# Side-chain swaps in a nanobody against Suppressor for copper-sensitivity C

The target is Suppressor for copper-sensitivity C, from Enterobacterales.

Target sequence: MKKILITFLLFFASAQVMAADPITPDQEQRAQKLIYDFLFNDPDSPRIGAKNPTLTLVVFTDYNCPYCKKFDPYLEKIVEKHPQVAVVFKFLPFRSESSLTAARDALTVWRSHPEQFMKFNETLMAKKGYHDDASIQEAQKRAGVNVSTPDDTSLVTVKRSLIIAEKLGIQGTPATLIGEGLLPGWVPFEQFDEMVTDALKNR

Starting nanobody, numbered sequentially along the chain: QLQLVESGGGLVQAGGSMRLSCAASGSIYIYIMGWHRQAPGKQRELVAAIWSDSTIYDDSVKGRFTISRDNTKNTVYLQMNSLKVEDTAVYYCARQNGVIGPRLYWGQGTQVTVSS

The predicted pose of the binder on its target:
């Protein structure tokens, strides 16, 4: 289903870029900080787990993606198992228009009723197949929220997530940033846990 | 701290085969892992890389070299067949650290010498 092409290998092919290591440009450092803050410190992106994490995972996901639905239950499990871990949600609405509708509603819920976000997220992920307006409305009812009009910030957040995903070479979902590595797709929980544990040891 | 330890190098006759190993002290599946080589007086160059199930090769080694990995042993391999004298180099294992600002972390290298 998903083969993620190696888009970062051009860095290996250009050993001159890495060997030259031009560290001093203030502009480069500011750009990296902006990307870092959007990935890890964005208040408009939903998060669960540790308040002061040693390790923050960033999950790129889509409410209509079958493997995202399979992967999603791991996220609460991993933060429960590792009290120093947080998870940030980034939505990439690749599958259909209802992917975008669901993502914007979820981001709006996060801003207005953050305590209800995980119930809404869980209900959206639990449905087999693609969402429509009725199934999204049903998920709102089950989470005890009502999003009549998604806020404008939700669209900005999705657009930024798409831009950053492209820069990172993410062409499919789920994709999970784990420390300094990127997990493409789904793996069994035991393998996911091993990757998180290893990243914690390298902190 | 990440450690990358290469092994398997040595002397081999042209036309022969050799397998290099790179044992990592941590998980490798979520990182781009690569083999690079550096001949005397030359710049270090990419030979092969692997990430997840995707691989790439330098044109000079396609069809002769195969990169692979064993995630349970956190080990990356380079199977080198039909070796040529111009394959003589120090071979380095590398892991790409960092998604935002990628940097390479290197092993110490292993010498491969191909004699005619």
């Amino acid at each position: 289903m998903k083969k993620i092409l190696i888009t970062f290998l051009l860095f290996f092919a250009s050993a001159q870029v890495m060997a030259a290591d031009p560290i001093t440009p203030d502009q480069e450092q500011r750009a990296q900080k902006l990307i870092y803050d959007f990935l890890f410190n964005d208040p408009d992106s939903p998060r669960i787990g540790a308040k002061n994490p040693t390790l923050t995972l960033v999950v790129f996901t889509d409410y209509n993606c079958p493997y995202c639905k399979k992967f999603d239950p791991y996220l609460e499990k991993i933060v429960e198992k590792h009290p120093q871990v947080a998870v940030v949600f980034k939505f990439l609405p690749f599958r259909s228009e209802s992917s975008l509708t669901a993502a914007r509603d979820a981001l709006t819920v996060w801003r207005s009723h953050p305590e209800q976000f995980m119930k809404f997220n869980e209900t959206l992920m639990a449905k087999k197949g693609y969402h429509d307006d009725a199934s999204i409305q049903e998920a709102q009812k089950r989470a005890g929220v009502n999003v009549s009009t998604p806020d404008d910030t939700s669209l900005v957040t999705v657009k930024r997530s798409l831009i950053i995903a492209e820069k990172l070479g993410i062409q499919g979902t789920p994709a999970t940033l784990i420390g300094e590595g990127l997990l493409p797709g789904w793996v069994p929980f035991e393998q996911f846990d091993e990757m998180v544990t290893d990243a914690l040891k390298n902190r | 701290q990440l450690q990358l330890v290469e092994s398997g190098g040595g002397l081999v006759q042209a036309g022969g085969s050799m397998r290099l190993s790179c044992a990592a002290s941590g998980s490798i599946y979520i990182y781009i892992m690569g083999w690079h080589r550096q001949a005397p007086g030359k710049q270090r160059e990419l030979v092969a890389a692997i990430w997840s199930d995707s691989t790439i090769y330098d044109d000079s080694v396609k069809g002769r070299f195969t990169i692979s990995r064993d995630n349970t042993k956190n080990t990356v391999y380079l199977q080198m067949n039909s070796l040529k004298v111009e394959d003589t180099a120090v071979y380095y294992c590398a892991r790409q650290n960092g998604v935002i600002g990628p940097r390479l972390y290197w092993g110490q290298g292993t010498q491969v010498t191909v004699s005619s």

All structures and binding changes here are computed rather than measured, and reflect how a prediction rates each mutant's interface.

## 1. Pro102 to Met

Problem: What happens if we swap Pro102 to Met in the binder's CDR3?

Solution: Predicted binding is greatly reduced. Pro102 rests against target Phe11, whereas the mutant cannot be placed reliably on the target. Methionine is also nonpolar, so the missing ingredient may be proline's compact shape or its restraint on the backbone. The starting design remains the parent sequence.

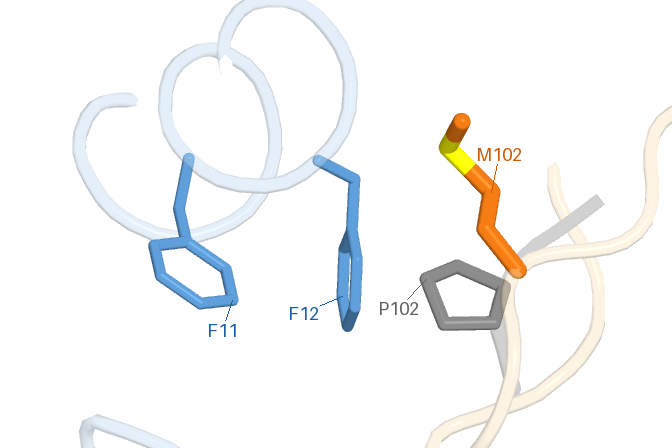
Pro102 to Met near target Phe11 and Phe12, with the old side chain gray, the new one orange and target residues blue. Each close-up shows one of several predicted models, with close polar atoms joined by dashes; only those that persist from model to model count as bonds in the text.

## 2. Ile32 to Pro and Asn97 to Gln

Problem: How does the binder fare with Ile32 to Pro in CDR1 and Asn97 to Gln in CDR3?

Solution: There is a large predicted loss, and neither swap is kept. Ile32 lies against target Phe8 and Leu9, and Asn97 hydrogen-bonds to target Glu180. Proline restricts the backbone and glutamine holds its amide farther out, but this mutant gives no dependable structure and cannot separate the two effects.

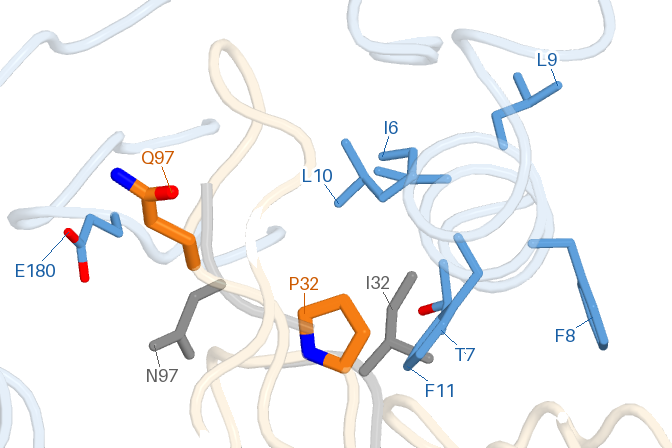
Ile32 to Pro and Asn97 to Gln, with target Phe8, Leu9 and Glu180.

## 3. Ile32 to Asn and Leu104 to Phe

Problem: What about Ile32 to Asn, together with Leu104 to Phe in CDR3?

Solution: The modelled interaction gets much weaker, so the parent sequence stays. Asparagine brings a polar amide to the position facing target Phe8 and Leu9, and phenylalanine adds bulk where Leu104 meets target Phe12. Either could be costly, though the mutant's own contacts are uncertain.

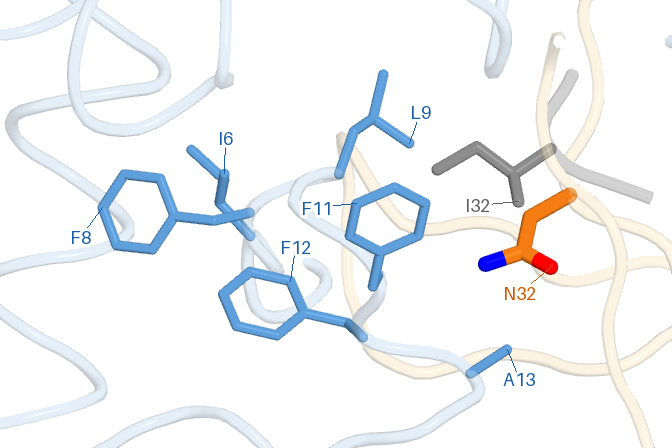
Ile32 to Asn, with target Phe8, Leu9 and Phe12.

## 4. Gly98 to Asp

Problem: What follows from swapping Gly98 to Asp in CDR3?

Solution: Predicted binding falls steeply, and glycine stays. Gly98 forms a backbone-to-backbone hydrogen bond with target Glu180. The mutant has no trustworthy placement, but an acid beside that glutamate would plausibly be repelled, and the loop may also need glycine's flexibility.

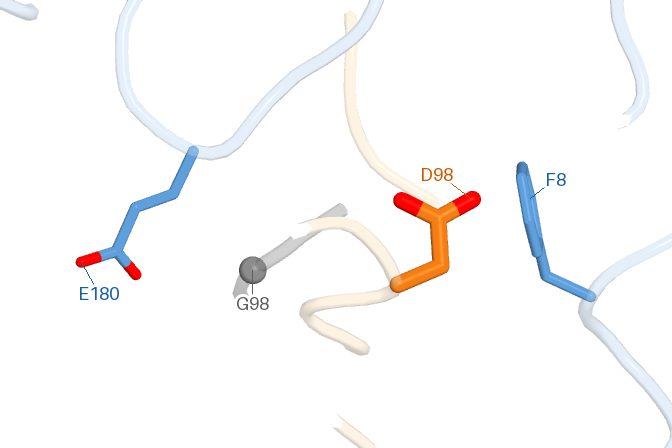
Gly98 to Asp, laid onto the parent sequence's pose, with target Phe8 and Glu180.

## 5. Asp53 to Thr and Pro102 to Ser

Problem: Where do Asp53 to Thr in CDR2 and Pro102 to Ser take us?

Solution: They bring a large predicted loss and are dropped. Asp53 has no consistent target partner, while Pro102 meets target Phe11. The mutant's arrangement is unresolved. After mutant 1, losing proline is the likelier cause, although the swap at 53 may contribute.

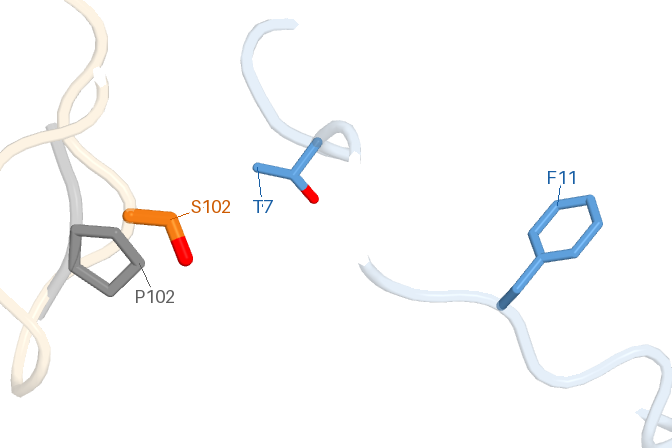
Pro102 to Ser, with target Thr7 and Phe11.

## 6. Gly26 to Leu and Arg95 to Met

Problem: What do you expect from Gly26 to Leu in CDR1 with Arg95 to Met in CDR3?

Solution: The modelled interaction is far weaker, leaving the parent sequence in place. Gly26 only grazes target Asp198, and Arg95 makes no lasting contact, so the contacts do not explain the result. No convincing complex emerges, perhaps because one of these residues supports loop shape.

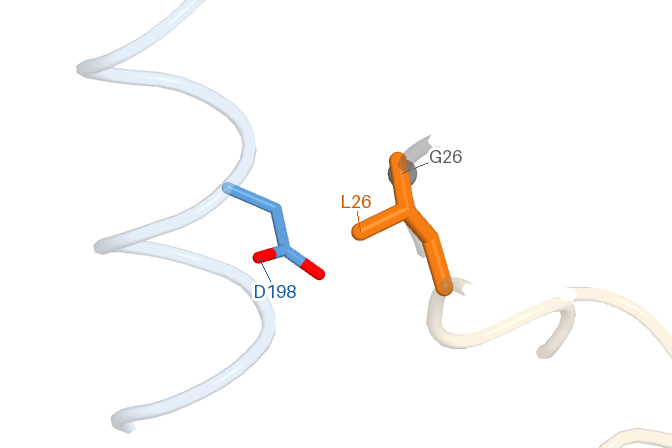
Gly26 to Leu beside target Asp198.

## 7. Ile32 to Pro

Problem: What does Ile32 to Pro do on its own?

Solution: Predicted binding is improved, and this mutant becomes the parent sequence. Proline meets target Phe8 and Phe11, where isoleucine meets Phe8 and Leu9. The binder shifts: its Leu104 reaches target Leu10, its Ala49 and Ile56 leave target Leu9, and its Trp51 leaves target Ile4.

The compact ring may suit these aromatic neighbors or steady CDR1. The result also points to Asn97 to Gln as the damaging swap in mutant 2, at least alongside Pro32.

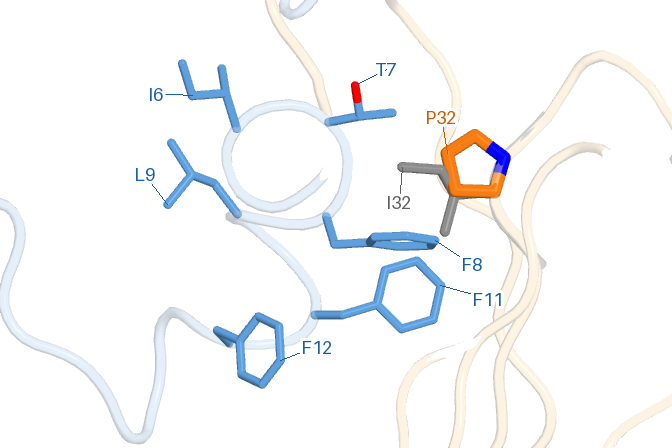
Ile32 to Pro, with target Phe8, Leu9 and Phe11.

## 8. Gly26 to Val and Leu104 to Ile

Problem: With Pro32 in place, how do Gly26 to Val and Leu104 to Ile perform?

Solution: The pair causes a large predicted loss and is set aside. Gly26 brushes target Asp198, and Leu104 now lies against target Leu10 and Phe11. Both replacements branch close to the backbone and could strain their loops, but the modelled complex is too uncertain to tell.

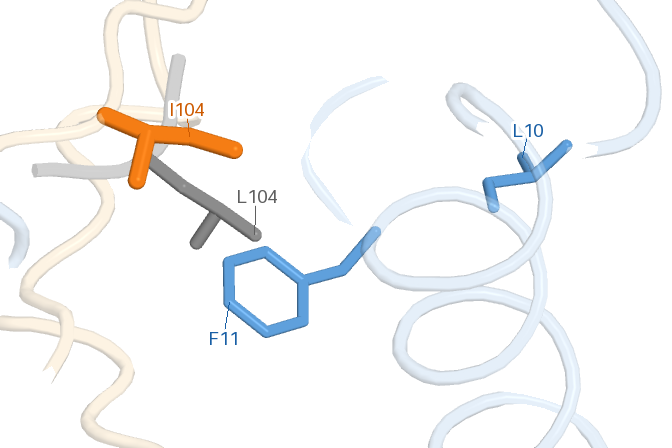
Leu104 to Ile beside target Leu10 and Phe11.

## 9. Gln96 to Tyr

Problem: What is the effect of Gln96 to Tyr in CDR3?

Solution: Predicted binding is sharply reduced, so glutamine is retained. Gln96 hydrogen-bonds to the backbone of target Thr7 and sits against target Leu10 and Phe11. A bulky, rigid ring may be unable to reproduce that fit, and the mutant finds no well-defined position.

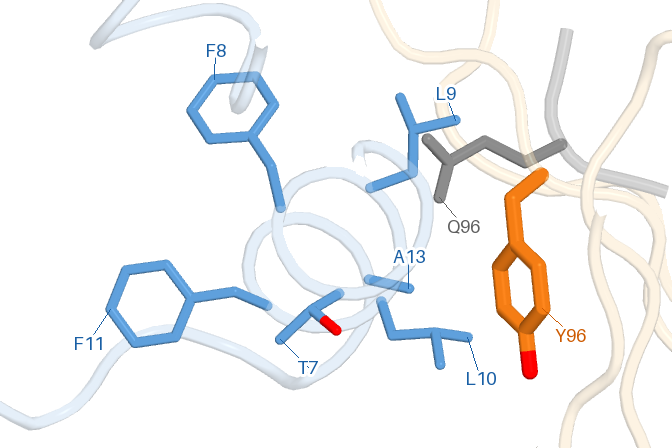
Gln96 to Tyr, with target Thr7, Leu10 and Phe11.

## 10. Met33 to Phe

Problem: How does CDR1 respond to Met33 to Phe?

Solution: The modelled interaction weakens greatly, and methionine stays. Met33 makes only glancing contact with target Phe11, which hardly accounts for so large a change. The ring might crowd the nanobody's own loops, though there is no reliable complex in which to check.

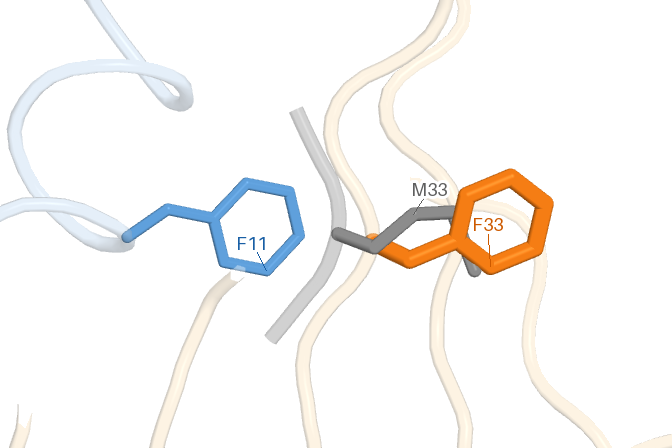
Met33 to Phe near target Phe11.

## 11. Gly101 to Val

Problem: What happens when we swap Gly101 to Val in CDR3?

Solution: The modelled interaction gets stronger, and Val101 joins the parent sequence. Glycine scarcely reaches target Gln32, whereas valine settles against this helix residue. Binder Asn97 also regains the hydrogen bond to target Glu180 seen in the starting design. Valine probably fills spare room and may steady the loop.

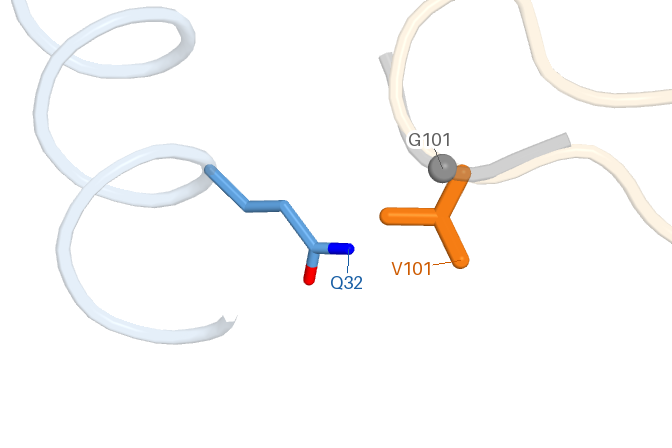
Gly101 to Val beside target Gln32.

## 12. Ile100 to Glu

Problem: One position earlier in CDR3, what does Ile100 to Glu do?

Solution: It produces a large predicted loss and is discarded. Ile100 nestles among Gln32, Ile35, Tyr36 and Leu39 on a target helix. That surface is mostly hydrophobic, so burying a carboxylate there would probably cost hydration with little in return. The mutant cannot be positioned with any assurance.

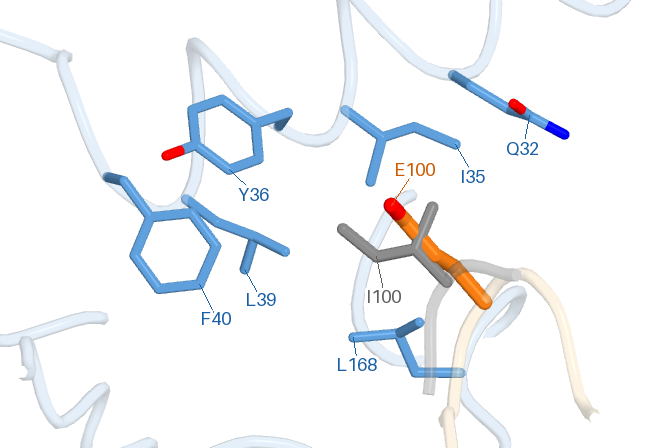
Ile100 to Glu, with target Gln32, Ile35, Tyr36 and Leu39.

## 13. Gly34 to Tyr

Problem: What comes of Gly34 to Tyr at the end of CDR1?

Solution: Predicted binding is reduced, and the parent sequence stands. Gly34 has no regular contact with the target. Tyrosine reaches target Leu9, but the binder moves and its Leu104 loses target Phe11. The new contact apparently fails to repay the disturbance.

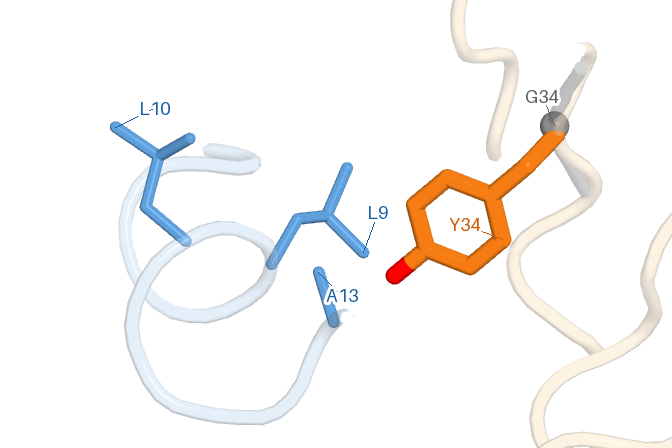
Gly34 to Tyr, with target Leu9, Leu10 and Ala13.

## 14. Ile30 to Met and Trp51 to Phe

Problem: How do Ile30 to Met in CDR1 and Trp51 to Phe in CDR2 fare together?

Solution: There is a predicted gain, and both swaps enter the parent sequence. Met30 keeps isoleucine's contacts with target Ile178, Gly181, Leu182, Leu183 and Met195, along with the backbone hydrogen bond to Leu182. Phe51, like tryptophan, covers target Leu182 and Pro184.

Elsewhere, binder Tyr29 gains target Val187, and binder Val99 loses target Gly181. A flexible chain and a smaller ring may fit this hydrophobic strand region more comfortably, but neither swap can be credited alone.

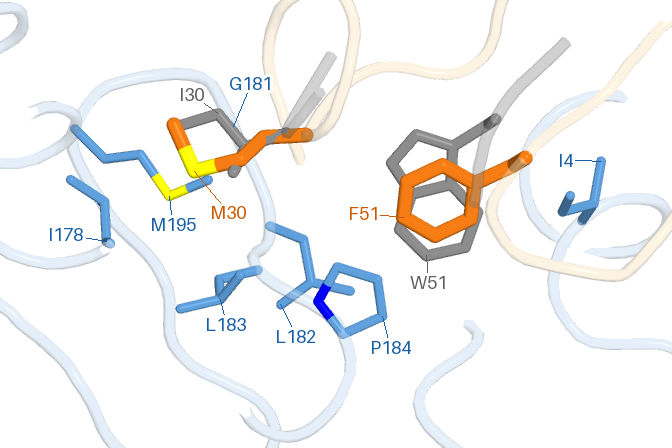
Ile30 to Met and Trp51 to Phe, with target Ile178, Leu182, Leu183, Pro184 and Met195.

## 15. Val99 to Ile

Problem: What would you predict for Val99 to Ile in CDR3?

Solution: Predicted binding is essentially unchanged, so valine stays. Isoleucine retains target Leu168 and Leu177 and adds Leu182, while the binder shifts and its framework His36 loses target Phe12. These changes may offset each other.

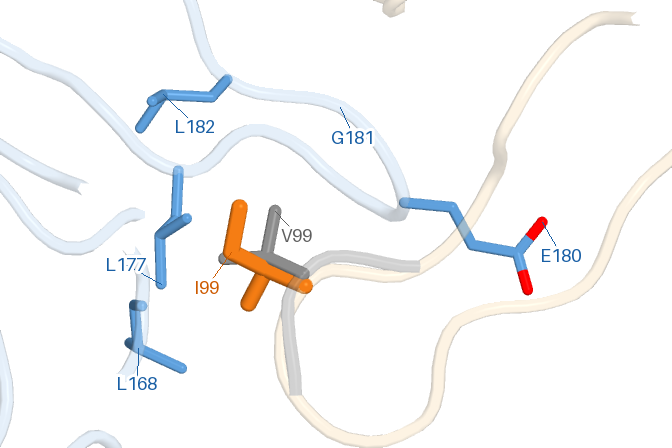
Val99 to Ile, with target Leu168, Leu177 and Leu182.

## 16. Phe51 to Ile and Ser54 to Phe

Problem: What if CDR2 carries both Phe51 to Ile and Ser54 to Phe?

Solution: The modelled interaction gets weaker, and neither swap is adopted. Binder position 51 trades target Leu182 and Pro184 for Phe8. Phe54 reaches target Met1 and Ile4, where serine has no steady partner. Among other rearrangements, binder Tyr29 loses target Val187 and binder Pro102 loses target Phe11. Contacts near the target's N-terminus may be a poor exchange for those on its strand.

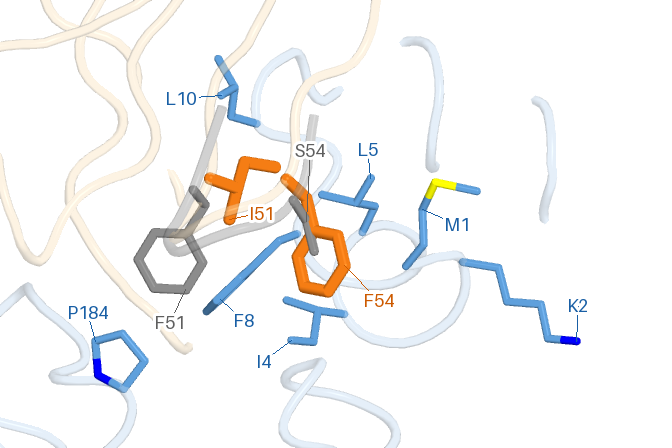
Phe51 to Ile and Ser54 to Phe, with target Met1, Ile4, Phe8 and Pro184.

## 17. Pro32 to Val and Leu104 to Tyr

Problem: What results from Pro32 to Val combined with Leu104 to Tyr?

Solution: Predicted binding drops greatly, and the parent sequence holds. Val32 keeps proline's contact with target Phe8 and adds Leu9 and Phe12, while Tyr104, like leucine, meets target Phe12. CDR2 picks up target Leu5 and Leu9, but binder Tyr29 loses target Val187 and binder Leu46 loses target Phe12. These exchanges do not explain the size of the drop. Lost proline rigidity or tyrosine's bulk might.

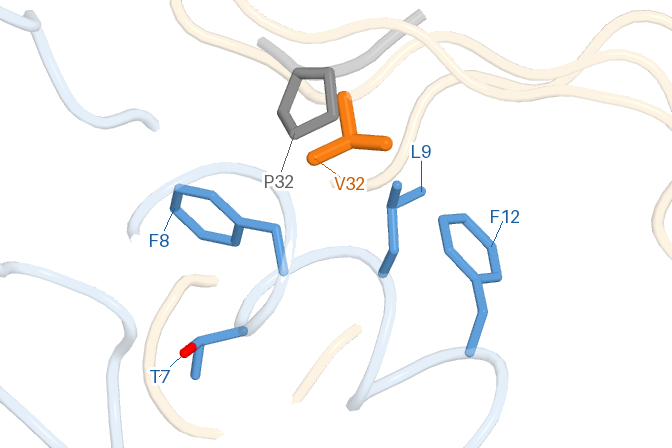
Pro32 to Val, with target Phe8, Leu9 and Phe12.

## 18. Ser52 to Gly and Gly98 to Asp

Problem: How does Ser52 to Gly in CDR2 combine with Gly98 to Asp?

Solution: The predicted loss is large, and both swaps are rejected. Ser52 leans on target Pro184, which glycine hardly reaches. Asp98 preserves the backbone hydrogen bond to target Glu180 but sets its negative charge close to that glutamate, and the binder shifts. Repulsion would also fit mutant 4, although losing serine may add to the cost.

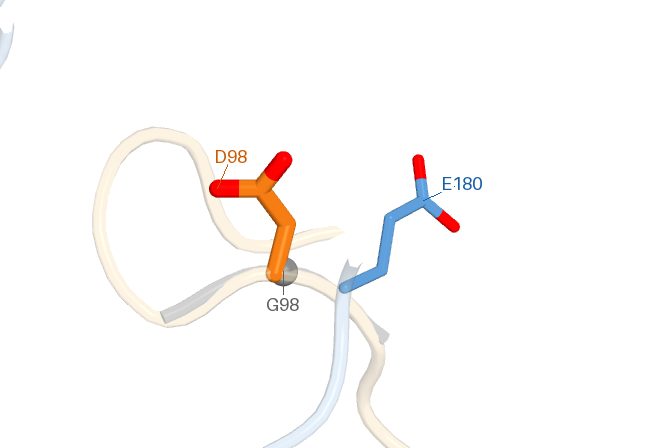
Gly98 to Asp beside target Glu180.

## What the predictions favor

The best design is mutant 14, which carries Ile30 to Met, Ile32 to Pro, Trp51 to Phe and Gly101 to Val. Its predicted binding is far better than the starting design's, and its interface is modelled with confidence.

Final sequence: QLQLVESGGGLVQAGGSMRLSCAASGSIYMYPMGWHRQAPGKQRELVAAIFSDSTIYDDSVKGRFTISRDNTKNTVYLQMNSLKVEDTAVYYCARQNGVIVPRLYWGQGTQVTVSS

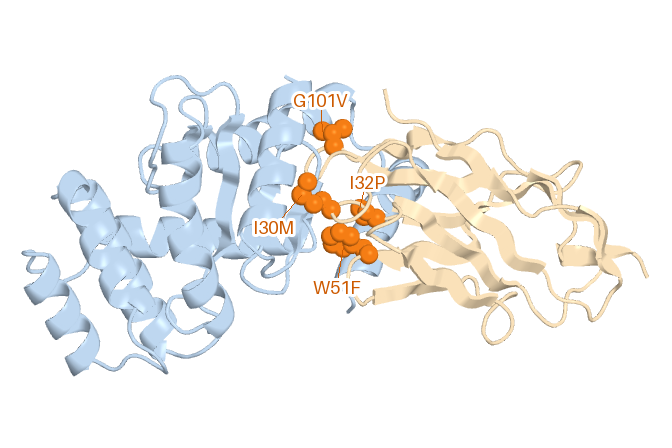
The final complex, with the target pale blue, the binder pale orange and side chains that differ from the start as orange spheres.

Along the target strand from Gly181 to Pro184, the predictions favor hydrophobic cover and backbone pairing. Binder Tyr29, Met30 and Phe51 supply the cover, with Met30 and Phe51 supported only as a pair.

At target Glu180, they favor polar partners: a hydrogen bond from binder Asn97, a backbone bond from Gly98 and, in the final model, a salt bridge from Arg103. The intervening CDR3 residues do best with nonpolar side chains: valine or isoleucine at 99 against target Leu168 and Leu177, isoleucine at 100 against target Ile35, Tyr36 and Leu39, and valine at 101 against target Gln32.

Target Phe8, Phe11 and Phe12 are best met by binder Pro32, Pro102 and Leu104, although contacts on this helix vary between mutants and Leu104 is never swapped alone.

The predictions disfavor acids at binder positions 98 and 100, aromatic rings at 33, 34 and 96, a longer amide at 97, and replacing Pro102. Added contacts appear to help only when the existing fit survives.